# A nanobody against ZapA: review of interface replacements

The target is ZapA, a bacterial cell division protein that associates with FtsZ.

Target sequence: MKHISYSFSDSDIEVILFTLTVFPSLELEETEAQAAINLQCCRSAGEKLIKRRTDIAPNEFRVIYASLHAAQLINQGELETDTETKKKCTGYLFTINKLVSIFDKQMS

Starting nanobody (VHH): DVQLQESGGGLVQAGGSLRLSCAASGSVSSFNSMGWWRQAPGKEREFVARIFSVGWIDLADSVKGRFTISIDSAENTLALQMNRLKPEDTAVYYCFARDDNEYWGQGTQVTVSS

The two are predicted to dock like this:
Amino acid sequence: MKHISYSFSDSDIEVILFTLTVFPSLELEETEAQAAINLQCCRSAGEKLIKRRTDIAPNEFRVIYASLHAAQLINQGELETDTETKKKCTGYLFTINKLVSIFDKQMS
Amino acid sequence: DVQLQESGGGLVQAGGSLRLSCAASGSVSSFNSMGWWRQAPGKEREFVARIFSVGWIDLADSVKGRFTISIDSAENTLALQMNRLKPEDTAVYYCFARDDNEYWGQGTQVTVSS
Repeated sequence: MKHISYSFSDSDIEVILFTLTVFPSLELEETEAQAAINLQCCRSAGEKLIKRRTDIAPNEFRVIYASLHAAQLINQGELETDTETKKKCTGYLFTINKLVSIFDKQMS
Repeated sequence: DVQLQESGGGLVQAGGSLRLSCAASGSVSSFNSMGWWRQAPGKEREFVARIFSVGWIDLADSVKGRFTISIDSAENTLALQMNRLKPEDTAVYYCFARDDNEYWGQGTQVTVSS
């Protein structure tokens, strides 16, 4: 499995922290057990990103990627959310698209 | 065009408390993050605390358990509650804020006497 080899800027981290906060509220998982696991991974990923740690686990990268992709779908009108969340996603449009593109390349 | 103004610094005995405030010329909710850095004489500026707009908080290890950072929406201010102050906390404390740009206040002096 490839590791993500990208240095996140402060702006990147701010956007990822936002999407990690939004993702559990979208309730996209099929089971509550998977939702609980994803929530724990979102919390752990955010804590590591804040400290710029280098030991982000593969499942933590997967929730970062999923959260960014969900935000991209919100911007495209393909996933519904509240008005305030959509406004923030739109304000982060370029950074969300950039980060998804990076993850697409490295997680394929 | 964004201006930040710190207040609440002063002289306090070791073990005491101070509360710093930072007022912004615009809404505090408009930034992606806000926080505090400090600089002691002859040392480099060091990170103290930051809060992200979605509520994530980052504290330097040296202040965990003693300092609390918060946003007061009613007052439109960033606050730093500093408890159990030590002489090592003596420094000029700078408010900062980020959106696409970084903004810094002029600083407020905190002096902790032994």

The site is helical. It includes a polar patch of ZapA at Asp10, Ser11 and Glu14, a largely nonpolar surface formed by Leu17, Phe18, Thr21, Gly46 and Ile50, and the side chains of Lys51, Lys88 and Tyr92. All structures and binding outcomes here are computational estimates, and none has been measured.

Residues are numbered sequentially along each chain, not by an antibody scheme. Every replacement is in the nanobody, and each trial is compared with the parent, meaning the best design up to that point.

## Trial 1: S33K

Ser33 in CDR1 hydrogen-bonds to ZapA Glu14. With lysine here, predicted binding is greatly reduced, and the nanobody has no reliable placement. Although the charge complements glutamate, the long side chain probably cannot fit where serine does.

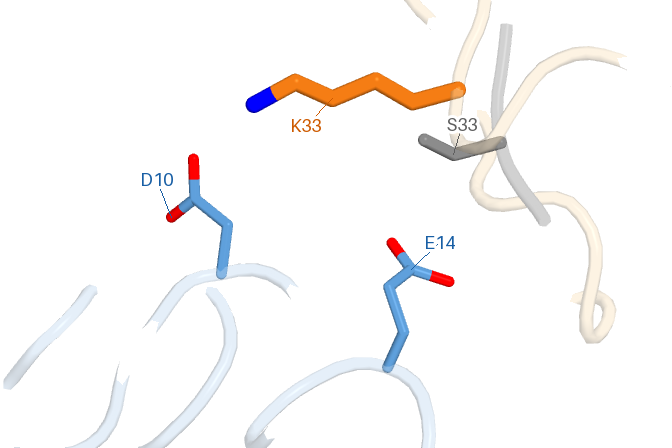
S33K near ZapA Asp10 and Glu14, with the old side chain gray, the new one orange and target residues blue. The close-ups each come from a single predicted structure, whose polar contacts are dashed; only those that persist from model to model count as bonds in the text.

## Trial 2: D58W

Asp58 in CDR2 rests against ZapA Ile50 and forms a salt bridge with Lys51. Tryptophan comes out far behind in the prediction, leaving the binding geometry uncertain. Lost charge pairing and added bulk are both plausible causes.

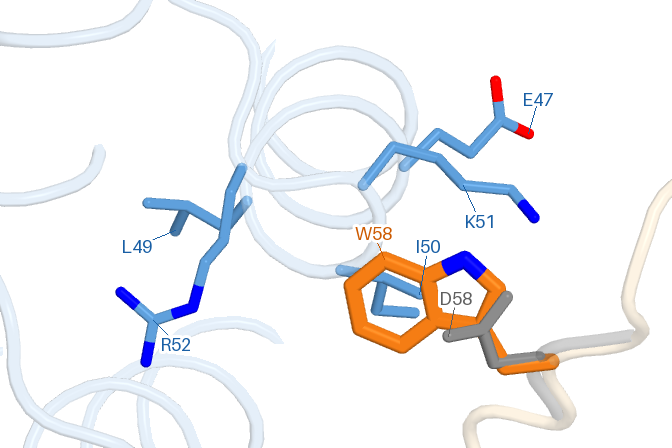
D58W laid onto the parent's pose, with ZapA Glu47, Ile50, Lys51 and Arg52.

## Trial 3: I57T

Ile57 in CDR2 only grazes ZapA Ile50. Threonine leaves predicted binding essentially unchanged and is not kept. It is just as peripheral, and nanobody Ser53 loses its hydrogen bond to ZapA Lys88, suggesting that this bond contributes little.

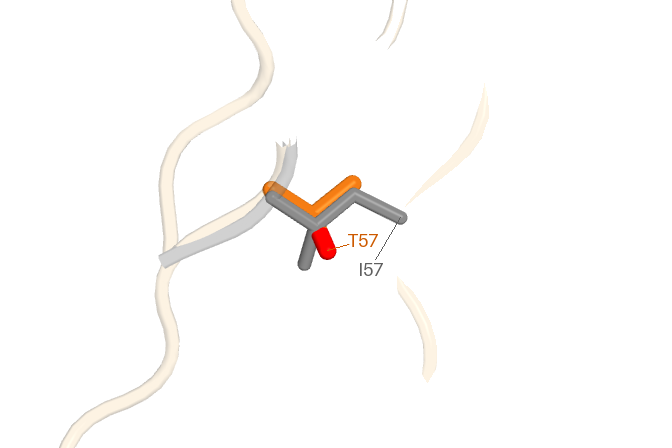
I57T, with no target residue close enough to draw.

## Trial 4: V54H/W56F

In CDR2, Val54 touches ZapA Phe18, while Trp56 lies against the target's Leu17, Arg43, Gly46, Glu47 and Ile50 and hydrogen-bonds to Thr21. The pair is computed to be strongly unfavorable. No dependable complex emerges; crowding at 54 or a smaller ring at 56 could be responsible.

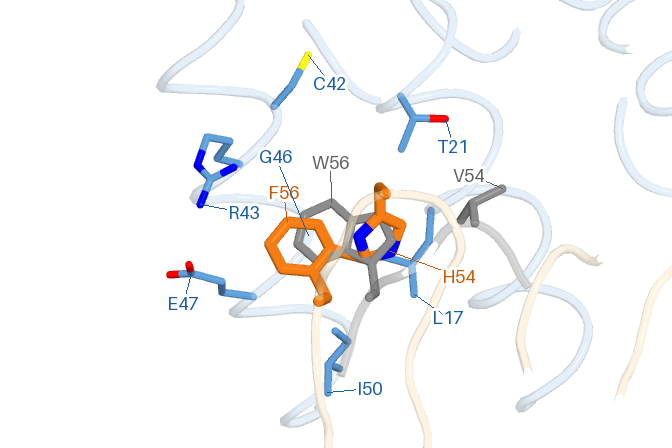
V54H/W56F with ZapA Leu17, Thr21, Arg43, Gly46, Glu47 and Ile50.

## Trial 5: R98Y

Arg98 in CDR3 makes a hydrogen bond to ZapA Ser11 and a salt bridge with Glu14. The tyrosine variant is predicted to bind far worse, and its contacts cannot be assigned. Its hydroxyl is probably a poor substitute for a positive charge beside the target's glutamate.

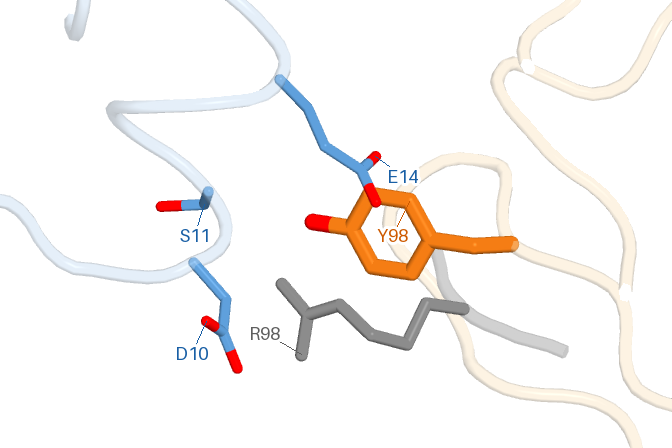
R98Y beside ZapA Asp10, Ser11 and Glu14.

## Trial 6: R98F

Phenylalanine now replaces the arginine that engages ZapA Ser11 and Glu14. Predicted binding drops sharply, with no trustworthy docking arrangement. A nonpolar ring can reproduce neither polar interaction, which likely explains the loss.

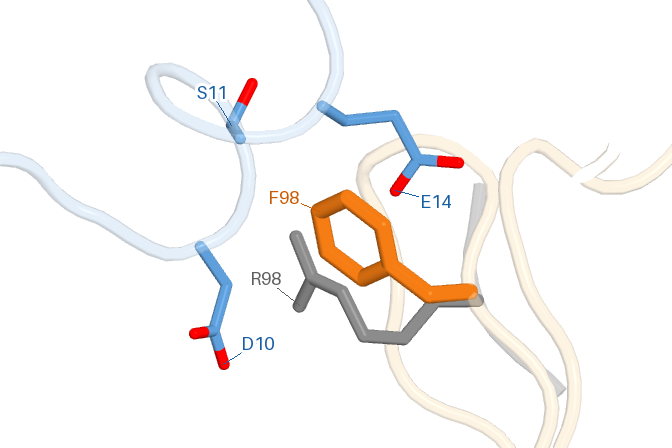
R98F beside ZapA Asp10, Ser11 and Glu14.

## Trial 7: R98G

Glycine removes the side chain with which Arg98 reaches ZapA Ser11 and Glu14. This variant falls far behind in the prediction, its position unresolved. Since glycine fares poorly just as the rings do, losing arginine's interactions is a better common explanation than crowding.

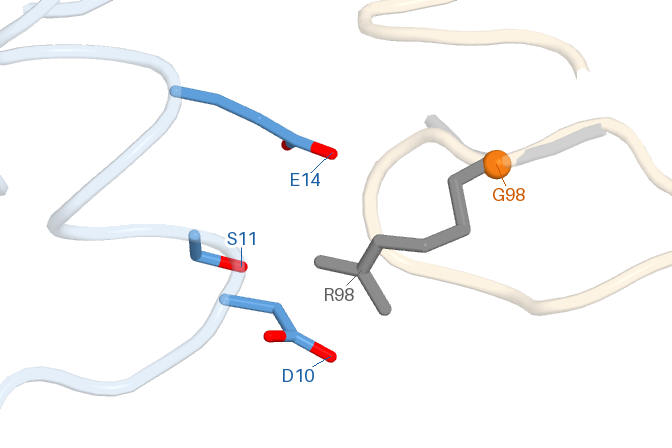
R98G laid onto the parent's pose, with ZapA Asp10, Ser11 and Glu14.

## Trial 8: S53Y/I57L

The parent is still the starting design, in which CDR2's Ser53 hydrogen-bonds to ZapA Lys88 and Ile57 skims ZapA Ile50. Predicted binding is improved, and the double variant becomes the parent. Tyr53 lies against the target's Lys88 and hydrogen-bonds to its Glu84, while Leu57 remains marginal. Tyrosine's longer reach is a plausible reason, but neither replacement is tested alone.

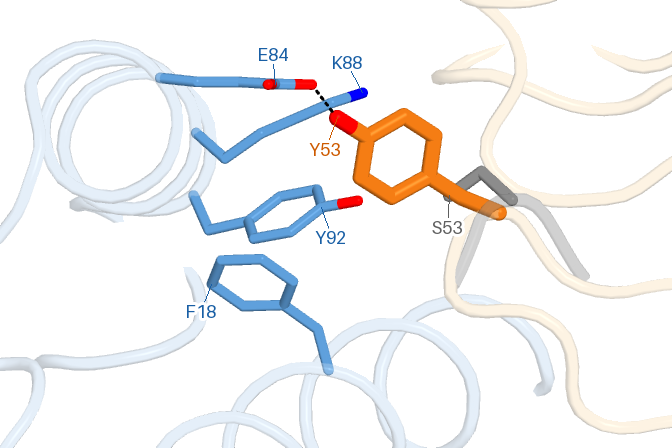
S53Y with ZapA Phe18, Glu84, Lys88 and Tyr92.

## Trial 9: D58A

Alanine strips the carboxylate from Asp58, the partner of ZapA Ile50 and Lys51. The replacement is computed to be highly unfavorable and yields no credible pose. Alanine adds no bulk, so the missing salt bridge is the likely cause.

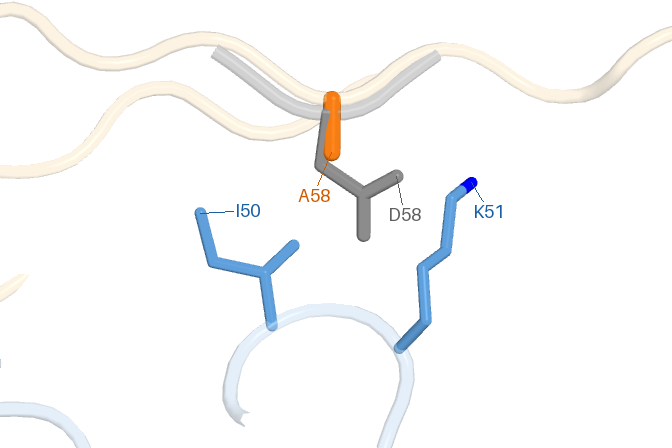
D58A laid onto the parent's pose, with ZapA Ile50 and Lys51.

## Trial 10: F52G

Phe52 in CDR2 presses against ZapA Glu14, Leu17 and Ile50. With glycine, the nanobody is predicted to bind much worse and cannot be placed with confidence. Removing the ring probably leaves a hydrophobic gap and may loosen the loop.

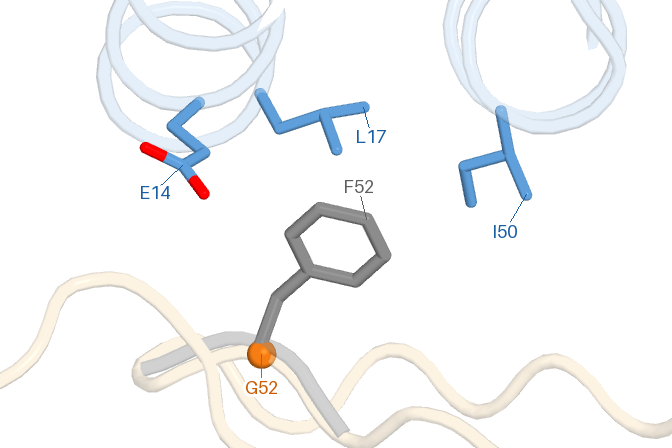
F52G laid onto the parent's pose, with ZapA Glu14, Leu17 and Ile50.

## Trial 11: W56F

Trp56, which spans ZapA Leu17 and the helix bearing Arg43 and Ile50, is now replaced alone. Predicted binding is reduced. Phenylalanine keeps contact with the target's Leu17, Gly46 and Ile50 but loses Arg43, Glu47 and the Thr21 hydrogen bond, suggesting that the indole's breadth and NH are useful. Nanobody Val54 gains contact with ZapA Leu17, and nanobody Glu102 no longer sits near ZapA Asp10, apparently without compensating.

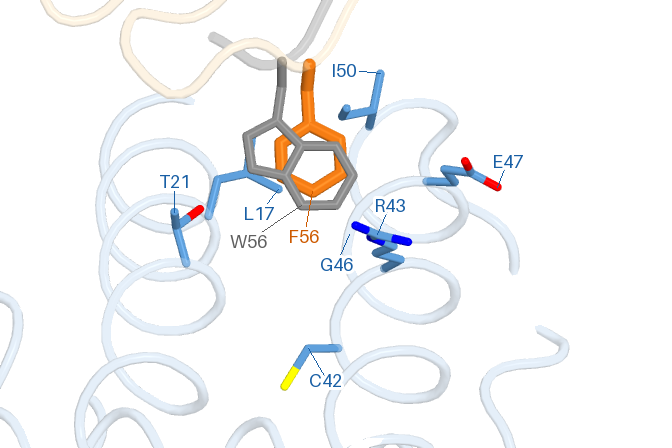
W56F with ZapA Leu17, Thr21, Arg43, Gly46, Glu47 and Ile50.

## Trial 12: S30I

Ser30 in CDR1 has no persistent contact with ZapA. Isoleucine comes out about level in the prediction, so the parent stays. The larger side chain also finds no steady partner, which probably explains the indifference.

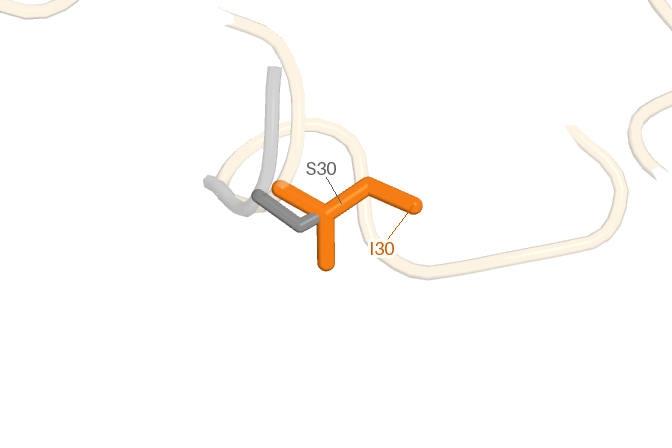
S30I, with no target residue near enough to show.

## Trial 13: V54L/E102N

Val54 touches ZapA Phe18 and Thr21 in this parent, and Glu102 in CDR3 sits near the similarly charged ZapA Asp10. Together the replacements come out behind in the prediction. Leu54 keeps valine's contacts, Asn102 makes no lasting contact, and nanobody Arg50 loses its hydrogen bond to the backbone of ZapA Ile50. Leucine may shift CDR2 enough to outweigh any relief of repulsion, though the two effects cannot be separated.

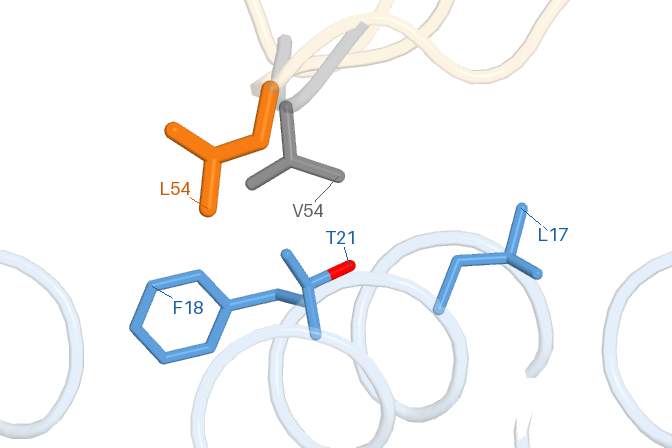
V54L with ZapA Leu17, Phe18 and Thr21.

## Trial 14: D58E

Glutamate lengthens Asp58 by one methylene where it meets ZapA Ile50 and Lys51. Predicted binding is greatly reduced, and no well-defined complex results. Charge alone is therefore insufficient; the salt bridge seems to need aspartate's shorter reach.

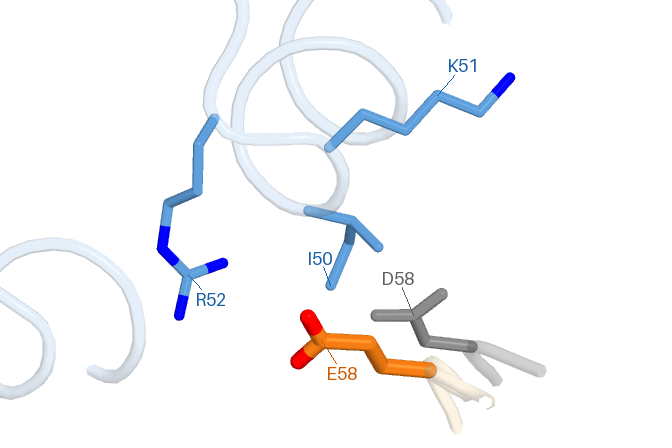
D58E with ZapA Ile50, Lys51 and Arg52.

## Trial 15: D99T

Asp99 in CDR3 makes only glancing contact with ZapA Glu14. Threonine is computed to be favorable and is carried forward. Its contact is equally slight, so direct interactions do not explain the gain. Removing a negative charge near an acidic patch is one possibility.

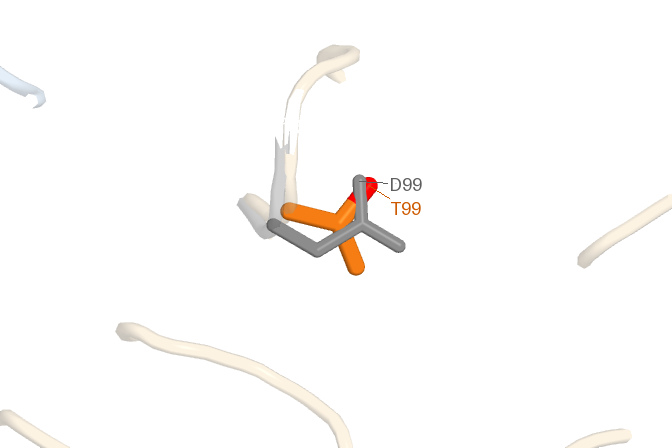
D99T, with no target residue within drawing range.

## Trial 16: F52I/R98S

Phe52 covers ZapA Glu14, Leu17 and Ile50, while Arg98 engages ZapA Ser11 and Glu14. The double variant is predicted to bind far worse, with no settled orientation. Both losses could matter, given the earlier trials at these positions, but their shares are unknown.

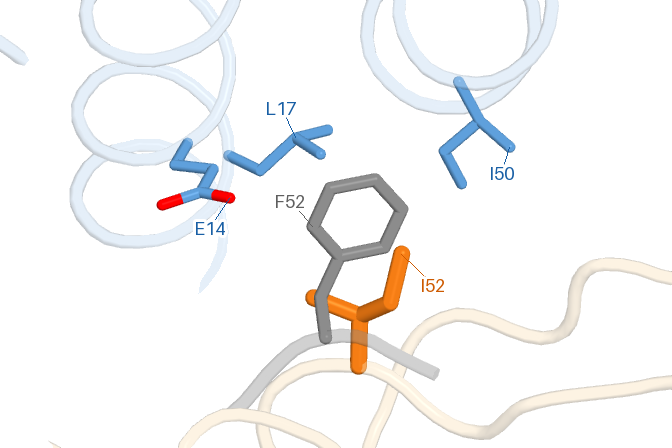
F52I with ZapA Glu14, Leu17 and Ile50.

## Trial 17: V54S

Serine replaces Val54, which lies against ZapA Phe18 and Thr21. The variant comes out ahead in the prediction and becomes the parent. Ser54 retains only the Phe18 contact, so added packing at this position is not the explanation. A smaller side chain may let the neighboring aromatics settle better, consistent with the setbacks for pairs containing histidine or leucine here.

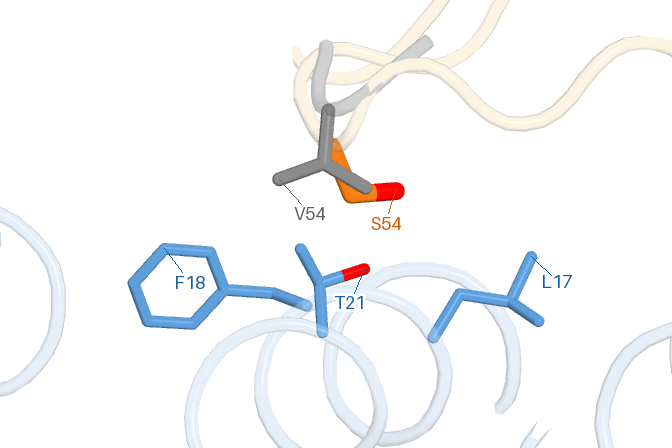
V54S with ZapA Leu17, Phe18 and Thr21.

## Trial 18: N32H

Asn32 in CDR1 sits against ZapA Glu14 and Tyr92, hydrogen-bonding to the latter. Histidine greatly reduces predicted binding and is not kept. It makes the same contacts, and nanobody Lys64 is no longer close to the like charge of ZapA Lys51. These contacts do not account for the loss.

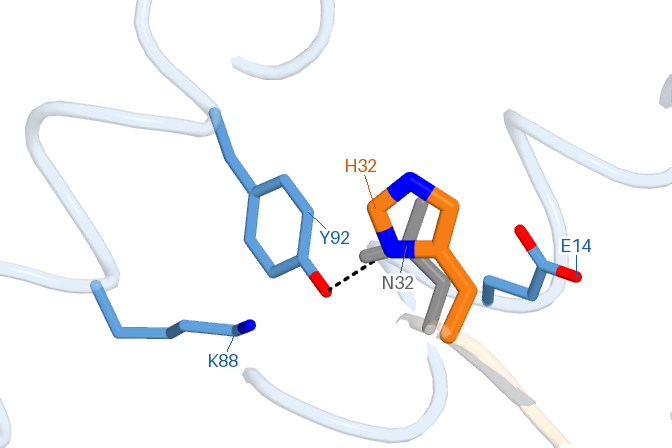
N32H with ZapA Glu14, Lys88 and Tyr92.

## Final design: S53Y/V54S/I57L/D99T

The best design is the trial 17 variant, which includes the replacements from trials 8 and 15. It is predicted to bind far better than the starting nanobody, and its interface is modelled with confidence.

Final sequence: DVQLQESGGGLVQAGGSLRLSCAASGSVSSFNSMGWWRQAPGKEREFVARIFYSGWLDLADSVKGRFTISIDSAENTLALQMNRLKPEDTAVYYCFARTDNEYWGQGTQVTVSS

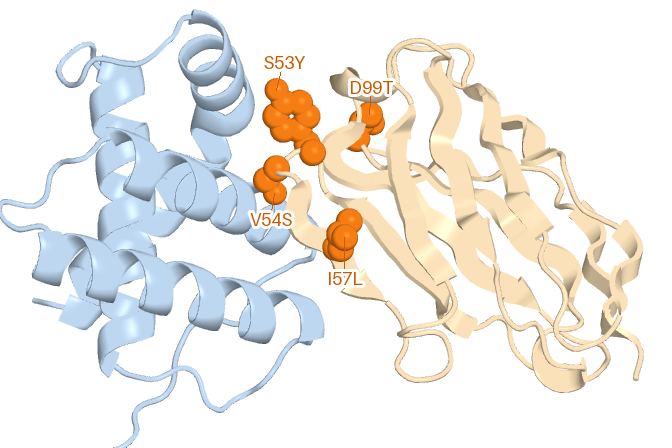
The final complex, with ZapA pale blue, the nanobody pale orange and the side chains that differ from the start as orange spheres.

## What ZapA wants from a binder

The predictions favor an aromatic CDR2 core flanked by well-placed charges. Nanobody Phe52 and Trp56 cover ZapA Leu17 and Ile50, and tryptophan, which also hydrogen-bonds to the target's Thr21, is preferred over phenylalanine at 56. On one side, the short acidic Asp58 pairs with ZapA Lys51. On the other, the basic Arg98 and the small, polar Ser33 engage ZapA Glu14, with Asn32 bonding to ZapA Tyr92.

The computed gains lie beside these anchors: a small serine at 54, a neutral threonine at 99, and tyrosine at 53 together with leucine at 57. In the final model, Tyr53 rests on ZapA Phe18 and Lys88 without its earlier bond to ZapA Glu84, so that bond appears optional.

The predictions argue against removing the charge at nanobody positions 58 or 98, shrinking the rings at 52 or 56, and placing lysine at 33 or histidine at 32. Even glutamate at 58 is strongly disfavored, which suggests that the fit of a side chain matters here as well as its charge.